Scientist: The target is a bacterial TNase-like domain-containing protein: MDGDTIELSTGERVRYIGIDTVEPTDRLGKVITEFNRYLIEGKDIRLEFDIEKYDKYNRLLAYVYVDDIFVNATLVERGLAEVMTVPPNVRHRRHFQQLQEKARKSKRGIWSKG

The starting binder is an antibody Fv, numbered sequentially along each chain: VH: EVQLVQSGAEVKKPGESLRISCKGSGYTFRYADISWVRQMPGKGLEWMGRIYPLLDLTNYSPSFQGHVTLSADKSISTAYLQWSSLKASDTAIYYCARTGEPSGSYLDSWGQGTLVTVSS VL: DIQMTQSPSSLSASVGDRVTITCRASQSVYNDVNWYQQKPGKAPKLLIYAANRLHSGVPSRFSGRLSGTDFTLTISSLQPEDFATYYCQQAYEAPETFGQGTKVEIK

Here is the predicted structure of the unmutated complex.
Amino acid sequence: MDGDTIELSTGERVRYIGIDTVEPTDRLGKVITEFNRYLIEGKDIRLEFDIEKYDKYNRLLAYVYVDDIFVNATLVERGLAEVMTVPPNVRHRRHFQQLQEKARKSKRGIWSKG
Amino acid sequence: EVQLVQSGAEVKKPGESLRISCKGSGYTFRYADISWVRQMPGKGLEWMGRIYPLLDLTNYSPSFQGHVTLSADKSISTAYLQWSSLKASDTAIYYCARTGEPSGSYLDSWGQGTLVTVSS
Amino acid sequence: DIQMTQSPSSLSASVGDRVTITCRASQSVYNDVNWYQQKPGKAPKLLIYAANRLHSGVPSRFSGRLSGTDFTLTISSLQPEDFATYYCQQAYEAPETFGQGTKVEIK
């Protein structure tokens, strides 16, 4: 469990489609992982799948929702994840790119110095 | 209920240091940005900068870069605005304001303001 | 830096009047414009976010619109408690910037 991977109560691992977070071994990565846990822990989540459902590590590839919150998008918008597009899973690519540009222009999260 | 409670009014002289505080409650303090906004007497609102307490990341308006310091103490849910050397032109009301959760860009809760008067 | 040019700087109106305040951004800010109300001696209060979204607890007589870089705040039927100063704010690009304010006074 890091900033872009979560574990379901069933034991299944889910990888967020379309985004990549800072490595969990640095200070920023640890706090981003904590924020991700804050958004989802103890809550019912909804998964939206794209064309490929599993990666080579047998993780589910999904867009993750908690109530009205699109978690993949929230992480990008807060400057806590970067867009990482891996075809064929491209359904929300343009949306994520727009959110990343907004996060960069407003200098949020990882963009606060750039 | 989200509340931001600021420290009381200050009267200072030019060259003195000052730190004012903004204590948040009713939400998880470390996950929301805190912005500071200046209002000079009879004037409008000016954005001074923002701090993200979880990451200790700051972004300053160029007008305030190098003149003020933003900080936060997550253990007591408090953000700070600090001057090392006040100027008479720093006389103003200073507001802290919270960015809306989880990813808002708007300031949905405001402190009551702290009047800082800097005069000889 | 993005400038927010707000007009008018002041206006006089009567209870029941329709009031419109405008802001123009010096460049594209998409819908990242917010509107705040400030009464004398009080902190600002959020009214509208994302150009046209009503904040929780704000009366429905307040509304926002956008067209390109032009943003408007409308009060459909002015009430006594609406006499205040109003500010727009862009939050798309740092540093965030406010319009210079519009004071709405009783006629």

How does it sit?

Colleague: All structures and binding effects here are computed estimates, untested by experiment. Heavy-chain CDR1 and CDR2 cover the target helix bearing V31, E34, F35 and Y38, while CDR3 lies against target T74, E77 and R78. Heavy-chain R30 pairs with target E34, and heavy-chain D33 with target R108. The light chain meets target K102 and K105 through K107.

Scientist: What does heavy-chain Y to D at position 52 do?

Colleague: Predicted affinity rises. The CDR2 tyrosine packs against target R78 and hydrogen-bonds to it, whereas aspartate forms a salt bridge. Pairing opposite charges probably suits this arginine better, though neighboring contacts also shift. This mutant becomes the template.

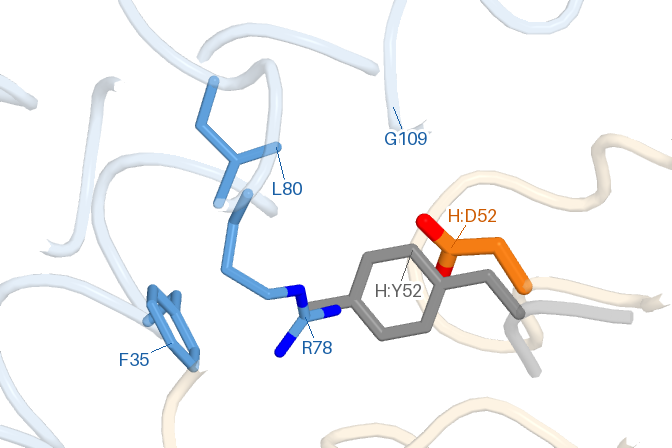
Heavy-chain Y to D at position 52 near target F35, R78 and L80, with the old side chain gray, the new one orange and target residues blue. Only one of the repeated predictions is pictured each time, with dashes for its possible hydrogen bonds; the discussion ignores those that don't recur across predictions.

Scientist: And light-chain A to L at position 94?

Colleague: It is predicted to be tolerated, with no clear gain. Either CDR3 residue rests against target S106 and K107 and makes a backbone hydrogen bond to K105, which needs no particular side chain. The template keeps alanine.

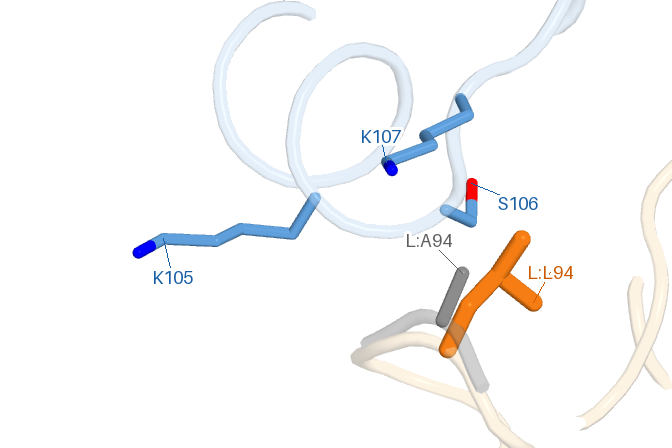
Light-chain A to L at position 94, beside target K105, S106 and K107.

Scientist: Suppose we combine heavy-chain Y to F at position 31, L to F at position 55 and T to I at position 58 with light-chain Y to N at position 92?

Colleague: That mutant comes out behind in the prediction. Both phenylalanines touch more of the target's helical face, and heavy-chain position 58 hardly participates either way. Light-chain N92, however, gives up the tyrosine's packing on target K102 and K105 and its backbone bond to S106. That loss may be responsible, but no edit is isolated.

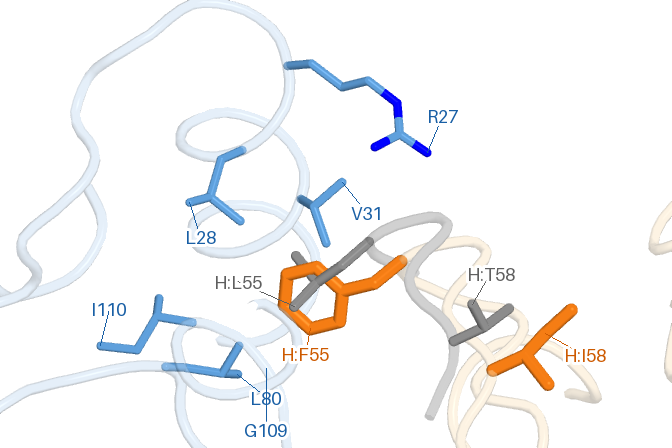
Heavy-chain L to F at position 55 and T to I at position 58, with target L28, V31, L80 and G109.

Scientist: What about light-chain Y to F at position 92 alone?

Colleague: Predicted affinity holds steady, so the template stays. Phenylalanine still lies against target K102 and K105, keeps the backbone bond and also reaches target E101. The hydroxyl appears dispensable.

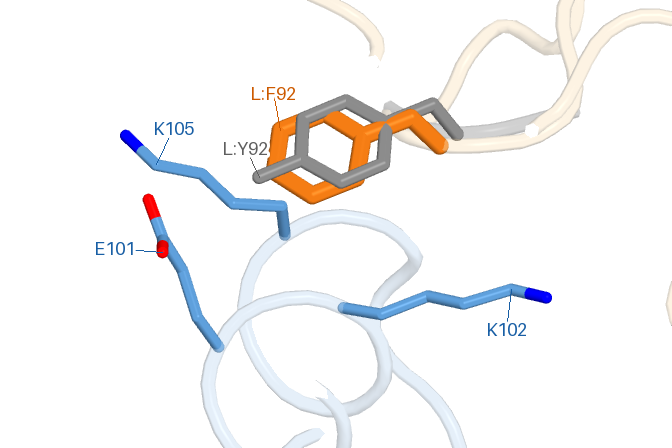
Light-chain Y to F at position 92, beside target E101, K102 and K105.

Scientist: How does heavy-chain R to K at position 30 fare?

Colleague: The predicted effect is neutral. Either positive side chain in this CDR1 position forms the salt bridge with target E34. Arginine stays.

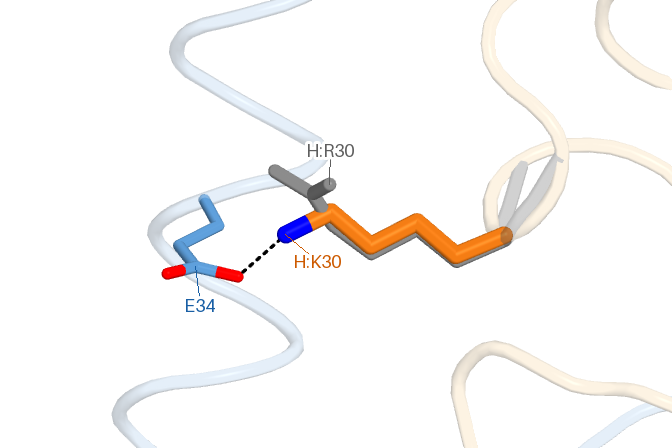
Heavy-chain R to K at position 30, opposite target E34.

Scientist: And heavy-chain L to F at position 54?

Colleague: The predicted effect is negative. This CDR2 leucine packs against target V31 and F35, and phenylalanine does too, adding E34. The contacts don't explain the drop; perhaps the rigid ring fits less comfortably.

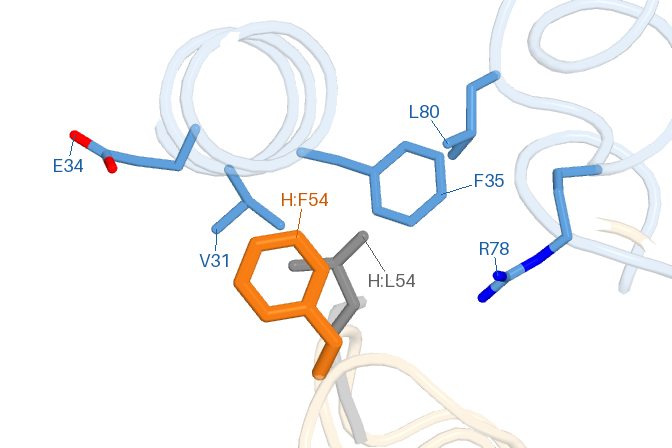
Heavy-chain L to F at position 54, near target V31, E34 and F35.

Scientist: What happens with heavy-chain L to D at position 57?

Colleague: It comes out level in the prediction. Aspartate keeps the leucine's contact with target S112 and adds a hydrogen bond, but heavy-chain Y31 and P102 lose their backbone bonds to target R78. These changes may cancel, and leucine stays.

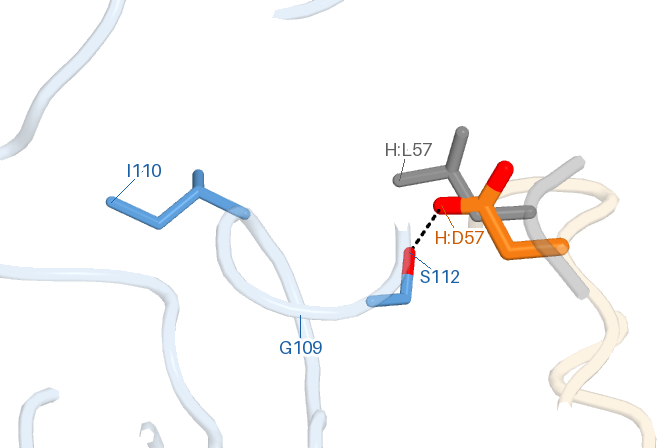
Heavy-chain L to D at position 57, near target G109, I110 and S112.

Scientist: Take heavy-chain Y to V at position 31 and R to G at position 50, with light-chain Y to F at position 92 and A to L at position 94. What then?

Colleague: The combination is predicted to be advantageous and becomes the template. Heavy-chain V31 retains the tyrosine's packing on target F35 and Y38. Glycine sacrifices the arginine's hydrogen bonds to the backbone of target S106 and K107, but removes a positive charge close to target R108. Light-chain F92 and L94 still cover the target's lysines, although F92 loses its backbone bond to S106. Each light-chain edit is neutral alone, so relief of charge repulsion is a plausible explanation, but the credit can't be assigned.

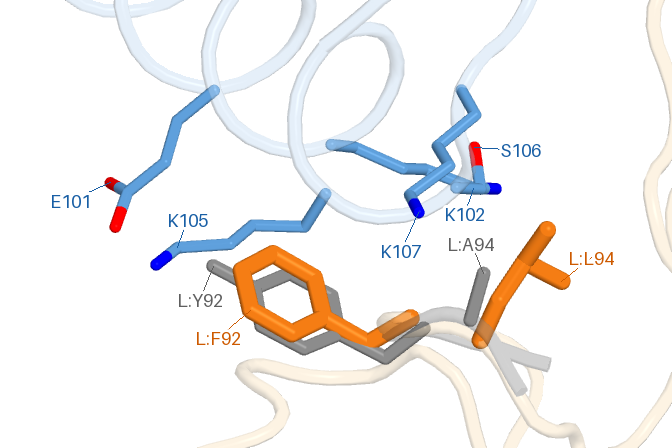
Light-chain Y to F at position 92 and A to L at position 94, along target E101, K102 and K105 through K107.

Scientist: On this template, what does heavy-chain R to K at position 30 do?

Colleague: Again it is predicted to be tolerated without benefit. The salt bridge to target E34 persists, suggesting that charge matters more than shape here. Arginine remains.

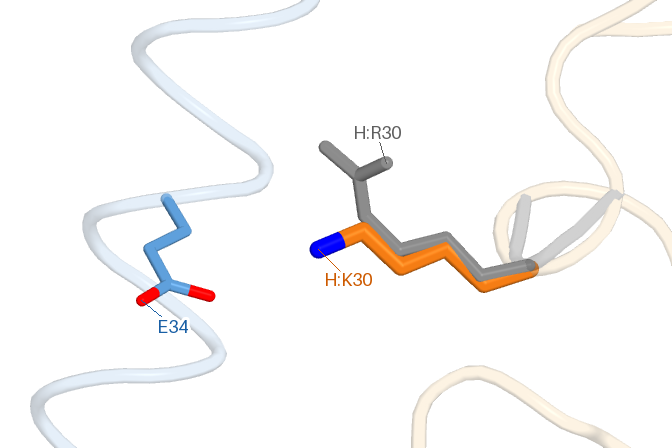
Heavy-chain R to K at position 30, facing target E34.

Scientist: How about heavy-chain V to Y at position 31, A to G at position 32, P to V at position 102 and S to T at position 103?

Colleague: Predicted affinity falls. Contacts at positions 31 and 32 are unchanged, but CDR3 loosens. Valine loses the proline's contact with target T74 and its backbone bond to R78. Threonine loses the serine's packing and its hydrogen bonds to target E77 and R108. The bridge from heavy-chain D52 to target R78 also goes. Branched side chains may disturb this snug loop, though the edits aren't separated.

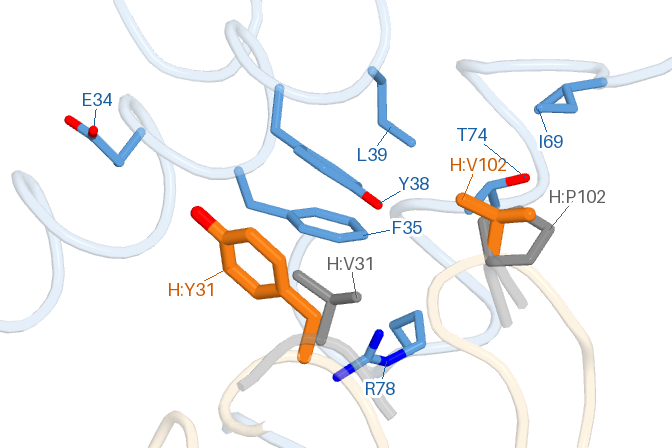
Heavy-chain P to V at position 102 and V to Y at position 31, with target F35, Y38, L39, I69, T74 and R78.

Scientist: And light-chain Y to D at position 30?

Colleague: Predicted affinity is lower. The CDR1 tyrosine packs on target Q98 and hydrogen-bonds to target E101, while aspartate only grazes K102. It is probably too short, and its charge ill suited to a nearby glutamate. A new salt bridge from light-chain E93 to target K105 doesn't compensate.

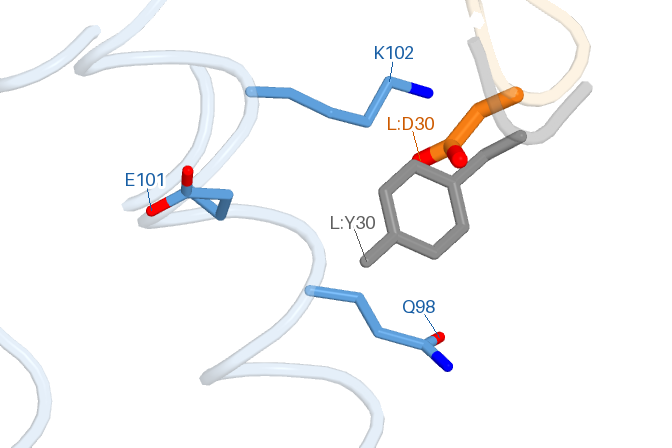
Light-chain Y to D at position 30, near target Q98, E101 and K102.

Scientist: What of light-chain E to W at position 96?

Colleague: The prediction is essentially unchanged. The CDR3 glutamate has no lasting target contact, and even tryptophan merely brushes target S106. Light-chain F92 gains a backbone bond to that serine, to no evident benefit. The template stands.

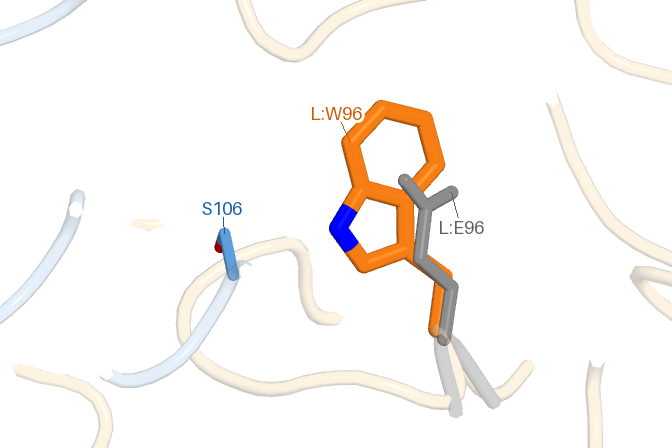
Light-chain E to W at position 96, near target S106.

Scientist: Consider heavy-chain D to N at position 56, with light-chain D to T at position 32, F to L at position 92 and L to I at position 94. How does that do?

Colleague: It is predicted to be severely damaging. Heavy-chain position 56 has little contact to lose. Light-chain T32 forfeits the salt bridge to target K102, and I94 loses the backbone bond to K105. Light-chain L92 gains bonds to target S106 but leaves E101. The lost charge pair is a reasonable suspect, though the edits may share the blame.

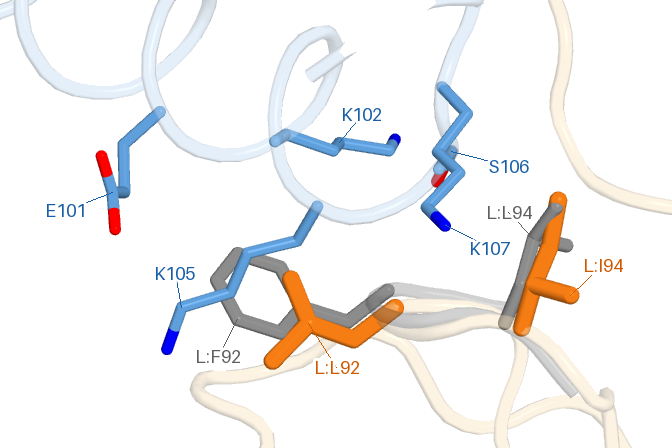
Light-chain F to L at position 92 and L to I at position 94, along target E101, K102 and K105 through K107.

Scientist: And heavy-chain L to N at position 54 and E to T at position 101, with light-chain Y to V at position 30 and D to N at position 32?

Colleague: This mutant comes out far behind in the prediction. It has no reliable modeled placement, so its contacts can't be read. In the template, heavy-chain L54 packs on target V31 and F35, heavy-chain E101 hydrogen-bonds to target Y38, and the light-chain residues hold target Q98, E101 and K102. Disturbing both ends of the interface together is probably too much.

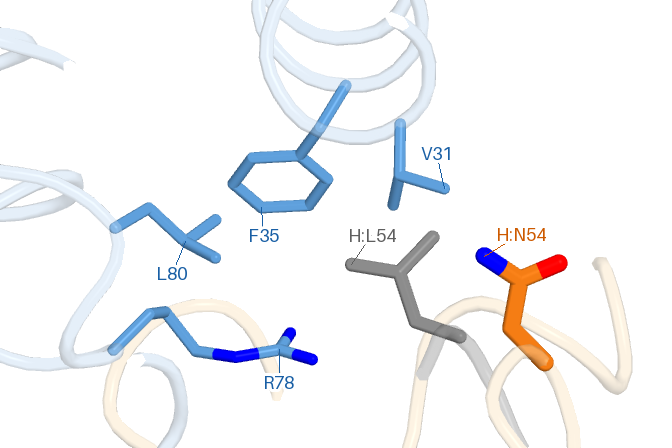
Heavy-chain L to N at position 54, overlaid on the template's pose, near target V31, F35, R78 and L80.

Scientist: Which design is best overall?

Colleague: The current template, which has a confidently modeled interface and higher predicted affinity than the start. It carries heavy-chain V31, G50 and D52 with light-chain F92 and L94: VH: EVQLVQSGAEVKKPGESLRISCKGSGYTFRVADISWVRQMPGKGLEWMGGIDPLLDLTNYSPSFQGHVTLSADKSISTAYLQWSSLKASDTAIYYCARTGEPSGSYLDSWGQGTLVTVSS VL: DIQMTQSPSSLSASVGDRVTITCRASQSVYNDVNWYQQKPGKAPKLLIYAANRLHSGVPSRFSGRLSGTDFTLTISSLQPEDFATYYCQQAFELPETFGQGTKVEIK

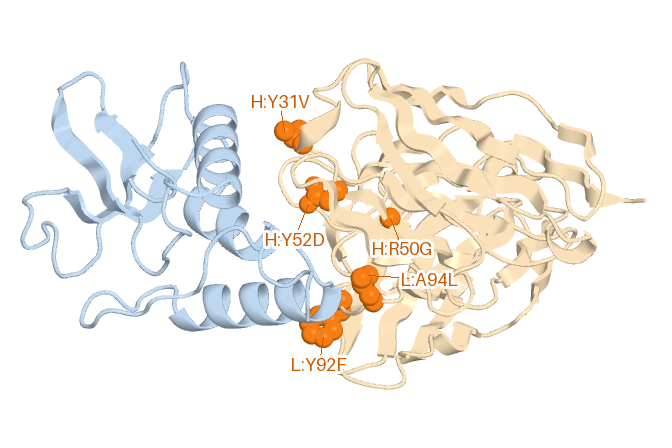
The final complex, with the target pale blue, the binder pale orange and side chains that differ from the start as orange spheres.

Scientist: So what does this target want from a binder?

Colleague: The predictions favor matching its charges: heavy-chain D52 for target R78, heavy-chain D33 for R108, light-chain D32 for K102, and arginine or lysine at heavy-chain position 30 for E34. The gain at position 52 is the clearest evidence, while position 33 is never varied.

They also favor moderately sized hydrophobic side chains, heavy-chain V31 and L54, against the target's V31, F35 and Y38 patch, with compact heavy-chain P102 and S103 near target T74 and R78. Light-chain Y30 suits target Q98 and E101, and an aromatic at light-chain position 92 suits K102 and K105.

Avoid phenylalanine at heavy-chain position 54 and aspartate at light-chain position 30. More tentatively, since the evidence comes from combined edits, avoid positive charge beside target R108, branched replacements at heavy-chain positions 102 and 103, and neutralizing light-chain D32.